Interviewer: A loop phenylalanine, next to a tyrosine, marks this site on a bacterial thioesterase.

The target's sequence is: MNEHIFPSKLQLRIDWSELDYFGHVNNVSFFKYVQAARVNYWETIGINTMHRETNVGPMLASCKCDFKLPLFFPGQVTVHSRVEFIKNTSFGIHHHLINDKNELVAEAHDVMVMFDFGSNEKVNFPKEIRDRIEELEGKRF

The starting minibinder, 66 residues long, is: VTLDEFVRMVRSVEVRFHDGRAFVRVDLKSGVEIVASWPASDRDDILEILAQGFFEASAAYNAANN

Predicted complex (target, then binder):
């Protein structure tokens, strides 16, 4: 099995409001952690600035989460994220969700489309953002 | 099945946004797939979208197994 480098990391504290009444973090809340992690990645590579200046930014096309182990309160979840692919108008991010015992509790895969929110059309993946991703990831796409 | 039992049966959940609709797919460890869809966008509260999809999936599962 090939290991990938995950250059982005976000640690989140689990909130009691995220539990089902059996004491496990509900499956929906895993998507909240994934959302926080993808936004953190976007901020790291300058997407927030690009969106503010040009009205171009990512639109979520899909998110899939594979559940492996339960999460419990109190505790933390750490999300490790990497860009999996870059295509002409889309890109994907792969996430590993890790508990306090350093165990993989879930994997997730996001797909985003680059979008001009003013014209409401897909756009080609911006070169500046691709360059920043390649620098952070240490590889070409 | 109880809610706890259903939650433990879930292998994965996927949300997709397409043509102004949200599609939520719940894949069970058994290989069973349950899909719900309704008008929504990625700018809506994703947690509410997923909660609705999960609820519909659990209800459909219980109805099919009565």
């Amino acid at each position: 099995m090939n290991e990938h480098i995950f250059p982005s990391k976000l640690q989140l504290r689990i909130d009691w409001s995220e539990l089902d009444y059996f004491g496990h973090v509900n499956n929906v809340s895993f998507f909240k952690y994934v959302q926080a992690a993808r936004v953190n990645y976007w901020e790291t590579i300058g997407i927030n600035t690009m969106h503010r200046e040009t009205n171009v930014g990512p639109m979520l096309a899909s998110c899939k989460c594979d559940f492996k182990l339960p999460l419990f309160f109190p505790g933390q979840v750490t999300v490790h994220s990497r860009v999996e692919f870059i295509k002409n108008t889309s890109f994907g991010i792969h996430h590993h969700l890790i508990n306090d015992k350093n165990e993989l509790v879930a994997e997730a895969h996001d797909v985003m489309v680059m979008f001009d929110f003013g014209s409401n059309e897909k756009v080609n993946f911006p070169k500046e953002i691709r360059d920043r991703i390649e620098e952070l990831e240490g590889k070409r796409f | 099945v109880t809610l706890d039992e259903f939650v433990r049966m879930v292998r994965s959940v996927e949300v997709r946004f397409h043509d102004g609709r949200a599609f939520v797919r719940v894949d069970l460890k058994s290989g069973v797939e349950i899909v719900a869809s309704w008008p929504a966008s990625d700018r809506d509260d994703i947690l509410e979208i997923l909660a609705q999809g999960f609820f519909e999936a659990s209800a459909a599962y219980n109805a099919a197994n009565n």

How do they meet?

Designer: The binder's first strand pairs with the target's backbone at Ala61, Cys63, Cys65 and Phe67. Its first helix reaches that loop phenylalanine, Phe22, and its second lies against target Val28, Phe31 and Lys32. All structures and binding effects here are computed predictions, not laboratory measurements.

Interviewer: Binder Glu14 rests against target Lys64. What does the substitution Glu14→Asn do?

Designer: Predicted affinity falls. Asn14 still meets Lys64, but probably misses the attraction between opposite charges. Binder Asp4 also loses contact with target Phe22.

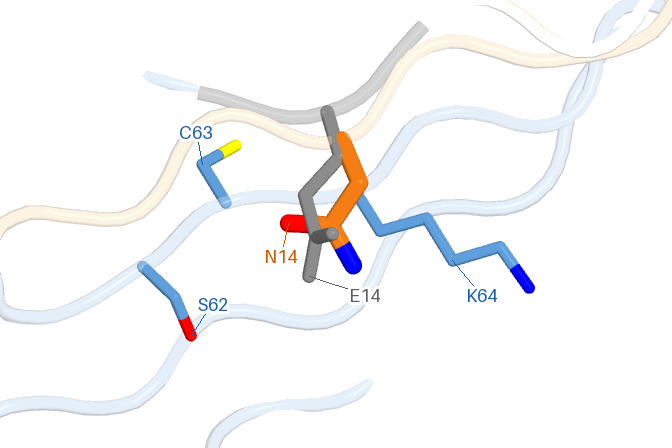
Glu14→Asn beside target Ser62, Cys63 and Lys64, with the old side chain gray, the new one orange and target residues blue. In every panel, a dashed line is a polar contact in that particular model; some don't hold up in repeat predictions, and the text doesn't count them.

Interviewer: Binder Asp4 touches target Phe22, and binder Arg25 sits near the similarly charged target Lys64. What about Asp4→Asn/Arg25→Met?

Designer: Predicted binding is about level, so the start remains the running best. Asn4 grazes target Asp20 and Tyr21, Met25 has no stable partner, and binder Arg8 gains a salt bridge to Asp20. Gains and losses may cancel.

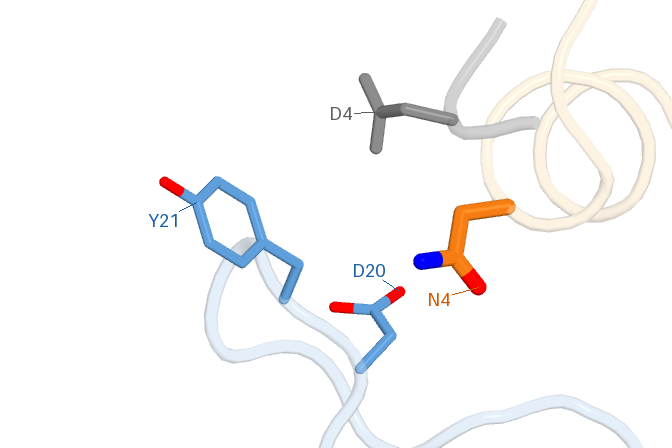
Asp4→Asn near target Asp20 and Tyr21, with the old binder laid onto the new pose.

Interviewer: In the first helix, Val7 only brushes target Asn27. How does Val7→Glu fare?

Designer: Predicted affinity rises sharply, making this the running best. Glu7 lies against target Asn26 and Asn27 and hydrogen-bonds to the Asn27 backbone, while binder Asp4 and Glu5 engage target Tyr21 and Phe22, respectively. The longer, polar side chain seems to anchor the helix despite the negative charge of target Asp20 nearby.

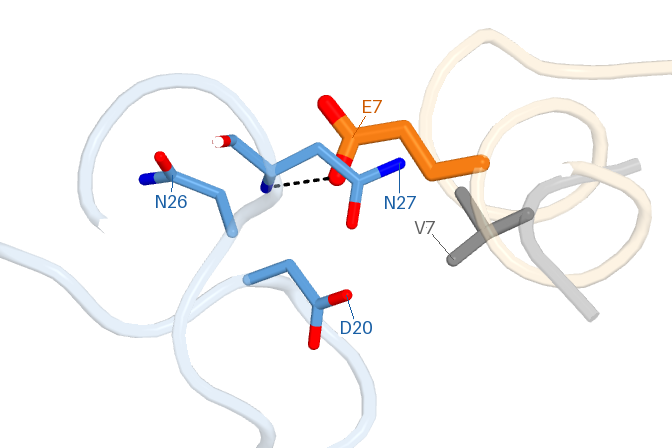
Val7→Glu with target Asp20, Asn26 and Asn27.

Interviewer: On the first strand, Phe17 contacts target Leu60 and pairs with the Ala61 backbone. And Phe17→Arg?

Designer: The predicted effect is neutral. Arg17 keeps the pairing and hydrogen-bonds to the Leu60 backbone, which binder Asp42 releases, so one bond may simply replace another.

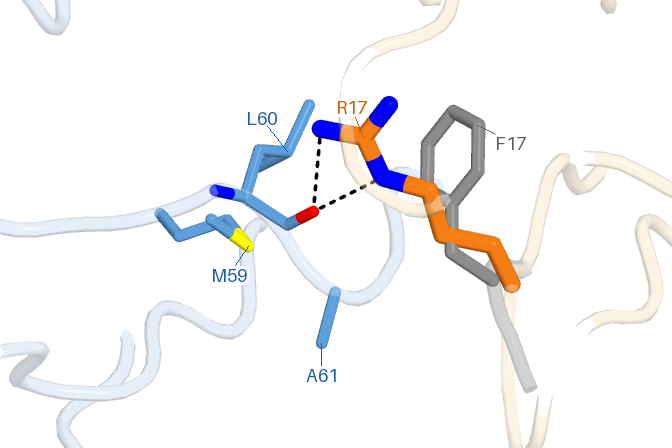
Phe17→Arg beside target Met59, Leu60 and Ala61.

Interviewer: That loop residue, Asp42, touches target Met59 as well as Leu60, and Leu50 in the second helix meets target Phe31. What comes of Asp42→Pro/Leu50→Val?

Designer: It is a better predicted binder, and both substitutions carry forward. Pro42 keeps only Met59, while Val50 contacts target Val28 and Phe31. Proline may stiffen the loop, or valine may fit more neatly; their contributions cannot be separated.

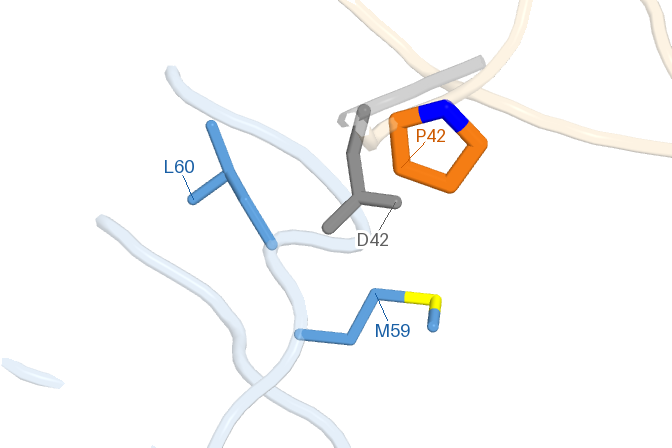
Asp42→Pro with target Met59 and Leu60.

Interviewer: Arg25, on the second strand, is still near target Lys64. What happens with Arg25→Thr?

Designer: Predicted affinity hardly moves. Thr25 makes no lasting target contact, which suggests that the neighboring positive charges cost little.

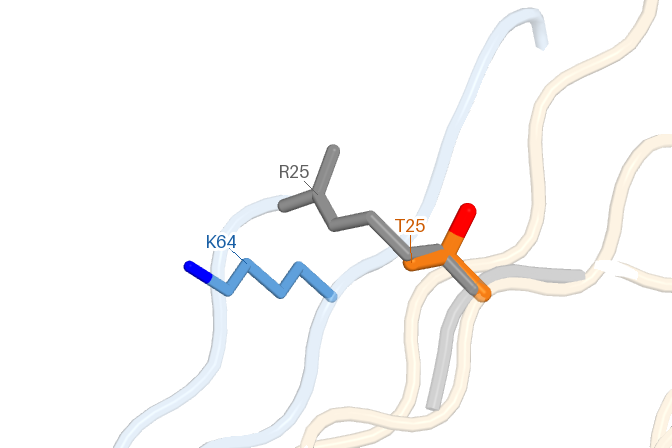
Arg25→Thr and target Lys64.

Interviewer: Binder Arg16 lies against target Ser62, and Val50 against target Val28 and Phe31. How about Arg16→Ser/Val50→Ile?

Designer: The prediction roughly matches the running best. Ser16 retains Ser62. Ile50 keeps Phe31 but loses Val28, which binder Ala51 picks up, so the packing appears merely redistributed.

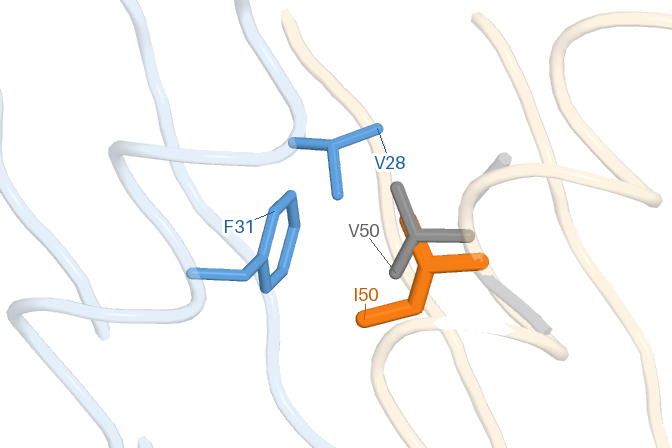
Val50→Ile beside target Val28 and Phe31.

Interviewer: Binder Val13 contacts target Phe31 and Phe67 and pairs with the Cys65 backbone, while Arg16 touches target Ser62. What does Val13→Gly/Arg16→Asp do?

Designer: The predicted effect is strongly negative, and the binder cannot be placed reliably. Glycine removes a hydrophobic side chain, and both new residues tend to suit strands poorly, so either could undermine the pairing.

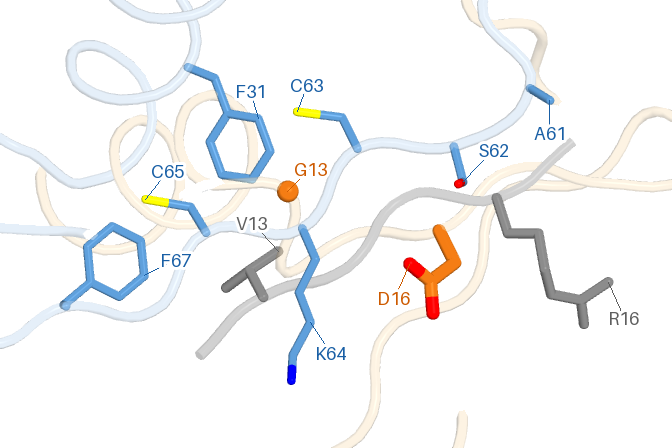
Val13→Gly/Arg16→Asp laid onto the earlier design's pose, with target Phe31, Ala61 through Cys65, and Phe67.

Interviewer: In the second helix, Ile46 leans on target Leu60. And Ile46→Leu?

Designer: Predicted binding holds steady. Leu46 meets the same residue, as seems reasonable for an equally sized hydrophobic side chain.

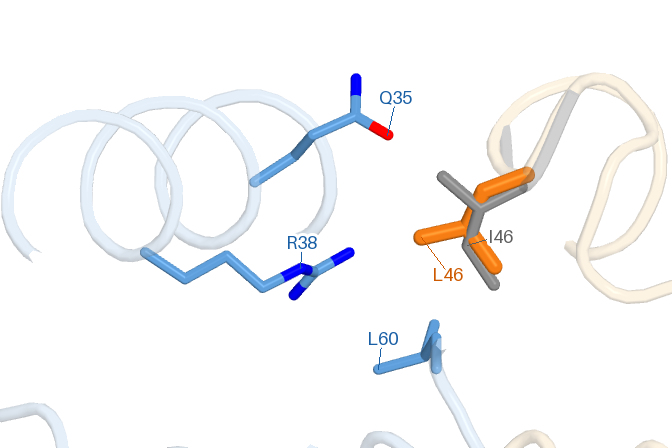
Ile46→Leu with target Gln35, Arg38 and Leu60.

Interviewer: Arg8, in the first helix, lies along target Phe22. What follows from Arg8→Thr?

Designer: There is no clear change in predicted affinity. Thr8 also touches the ring, so that contact apparently needs neither length nor charge.

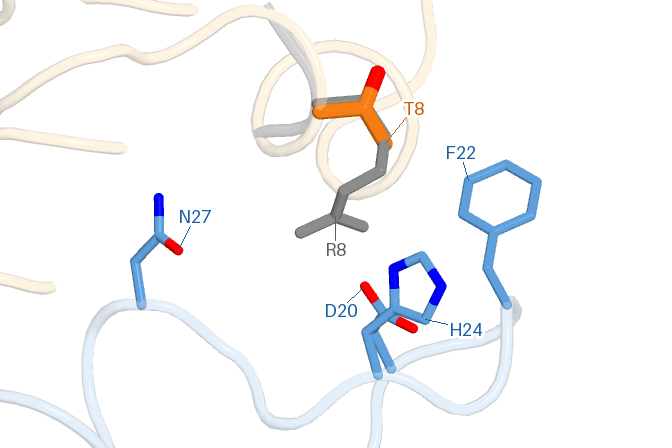
Arg8→Thr among target Asp20, Phe22, His24 and Asn27.

Interviewer: Back on the strand, Arg16 contacts target Ser62. How does Arg16→Asn compare?

Designer: It is a comparable predicted binder. Asn16 only skims target Ala61 and Ser62, suggesting that the arginine's contact adds little.

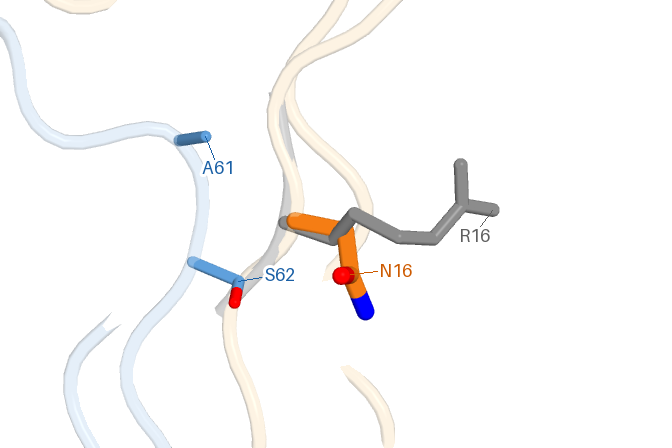
Arg16→Asn near target Ala61 and Ser62.

Interviewer: Glu5 in the first helix touches target Phe22, and Ala51 in the second just reaches target Val28. What about Glu5→Phe/Ala51→Ile?

Designer: Predicted affinity stays about the same. Phe5 keeps the Phe22 contact and Ile51 settles against Val28. The contacts don't explain why the added hydrophobic bulk brings no benefit.

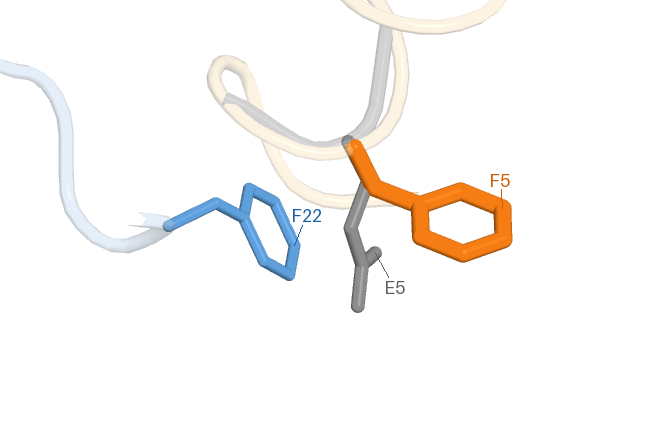
Glu5→Phe beside target Phe22.

Interviewer: And Ala51→Ile alone, from that same glancing contact with target Val28?

Designer: Again the predicted effect is neutral. Ile51 rests on Val28, while binder Arg43 loses a hydrogen bond to target Asn120, possibly offsetting it. The running best still carries only Val7→Glu/Asp42→Pro/Leu50→Val.

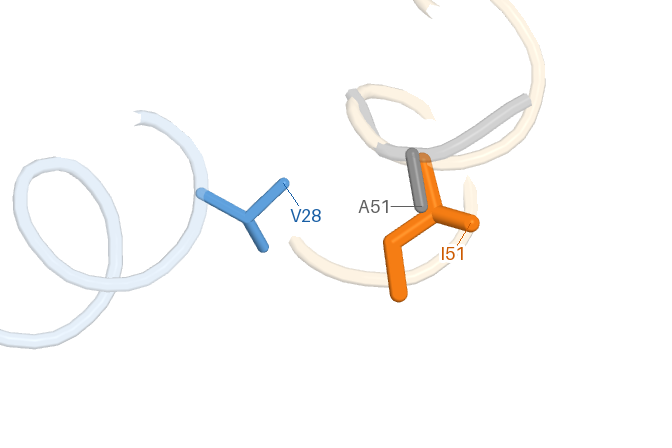
Ala51→Ile and target Val28.

Interviewer: Further along the second helix, Phe54 presses on target Asn27. What does Phe54→Leu give?

Designer: The predicted effect is positive, and this design becomes the running best. Leu54 makes only light contact with target Asn27 and Val28, and binder Glu7 no longer sits close to target Asp20. Removing the bulky ring may let the binder settle with less charge repulsion.

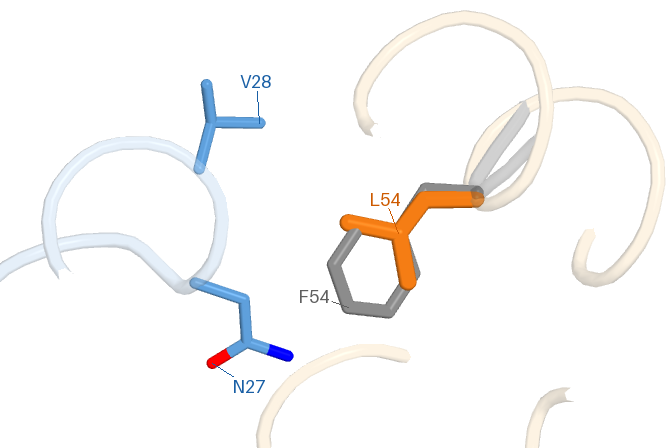
Phe54→Leu with target Asn27 and Val28.

Interviewer: Binder Arg8 now hydrogen-bonds to target His24 besides touching Phe22. How does Arg8→Leu fare?

Designer: Predicted binding is essentially unchanged, so arginine stays. Leu8 keeps Phe22 without the hydrogen bond, which therefore looks dispensable.

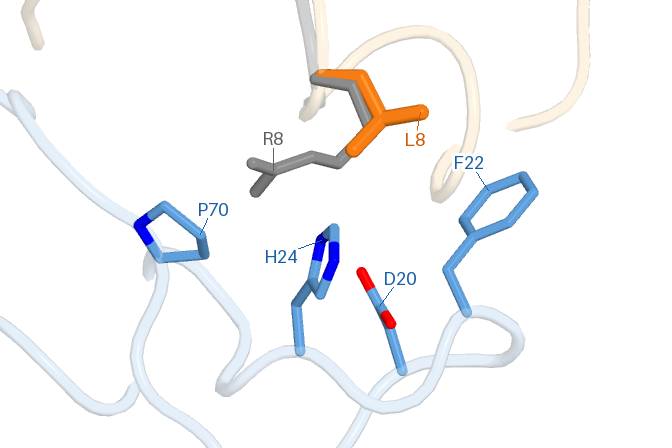
Arg8→Leu among target Asp20, Phe22, His24 and Pro70.

Interviewer: Binder Glu7 bonds to the backbone of target Asn27, and Val50 covers target Val28 and Phe31. What happens with Glu7→His/Val50→Asn?

Designer: This is a far poorer predicted binder. His7 still touches Asn27 but hydrogen-bonds through its own backbone, and Asn50 keeps only Phe31. The cause could be the lost glutamate anchor, a polar amide on a hydrophobic patch, or both.

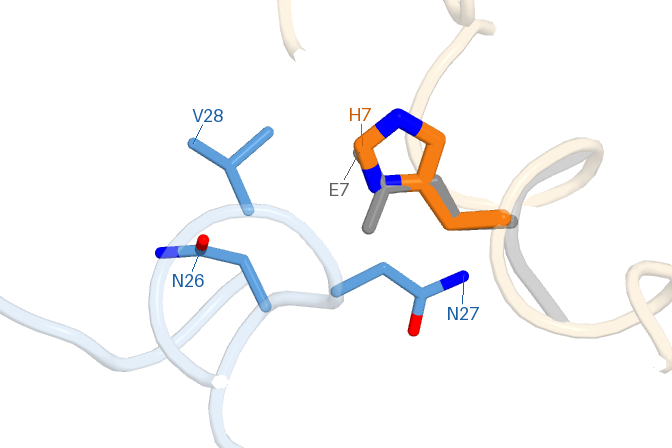
Glu7→His beside target Asn26, Asn27 and Val28.

Interviewer: Ser12 on the first strand touches target Asp66, and binder Pro42 touches target Met59. What about Ser12→Gly/Pro42→Met?

Designer: Predicted affinity falls steeply, leaving no trustworthy arrangement from which to read contacts. Glycine may loosen the strand and methionine the loop, but neither is tested alone.

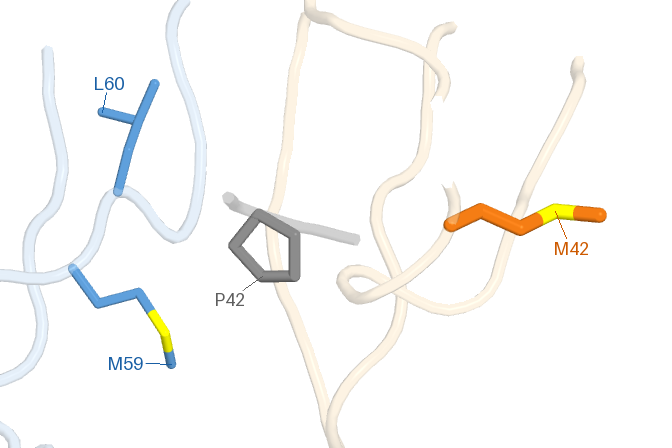
Pro42→Met near target Met59 and Leu60, with the variant laid onto the earlier design's pose.

Interviewer: Which design comes out best overall?

Designer: The one carrying Val7→Glu/Asp42→Pro/Leu50→Val/Phe54→Leu. It is a far better predicted binder than the start, with a confidently modelled interface.

Its sequence is: VTLDEFERMVRSVEVRFHDGRAFVRVDLKSGVEIVASWPASPRDDILEIVAQGLFEASAAYNAANN

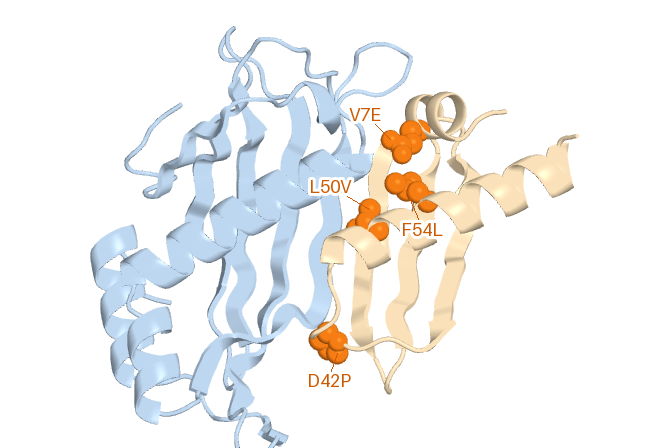
The final complex, with the target pale blue, the binder pale orange and side chains that differ from the start as orange spheres.

Interviewer: So what does this target want from a binder?

Designer: The predictions favor a strand paired with the target's backbone through binder positions 11, 13, 15 and 17, with hydrophobic Val13 against target Phe31 and Phe67, and acidic Glu14 beside target Lys64. The clearest gain comes from glutamate at binder position 7, reaching the backbone of target Asn27.

They also favor a hydrophobic face on the second helix: Ile46 or leucine against target Leu60, Leu47 and Val50 over target Val28 and Phe31, and leucine rather than phenylalanine at 54. Binder Pro42, beside target Met59, is favored in combination with Val50. Binder positions 8, 16 and 25 tolerate several side chains, and extra bulk at 5 and 51 brings no predicted gain.

The predictions disfavor asparagine at binder position 14. They also argue against glycine or Asp16 in the pairing strand, Met42 in the loop, histidine at 7 and a polar residue at 50, though each of those warnings rests on a design with paired substitutions.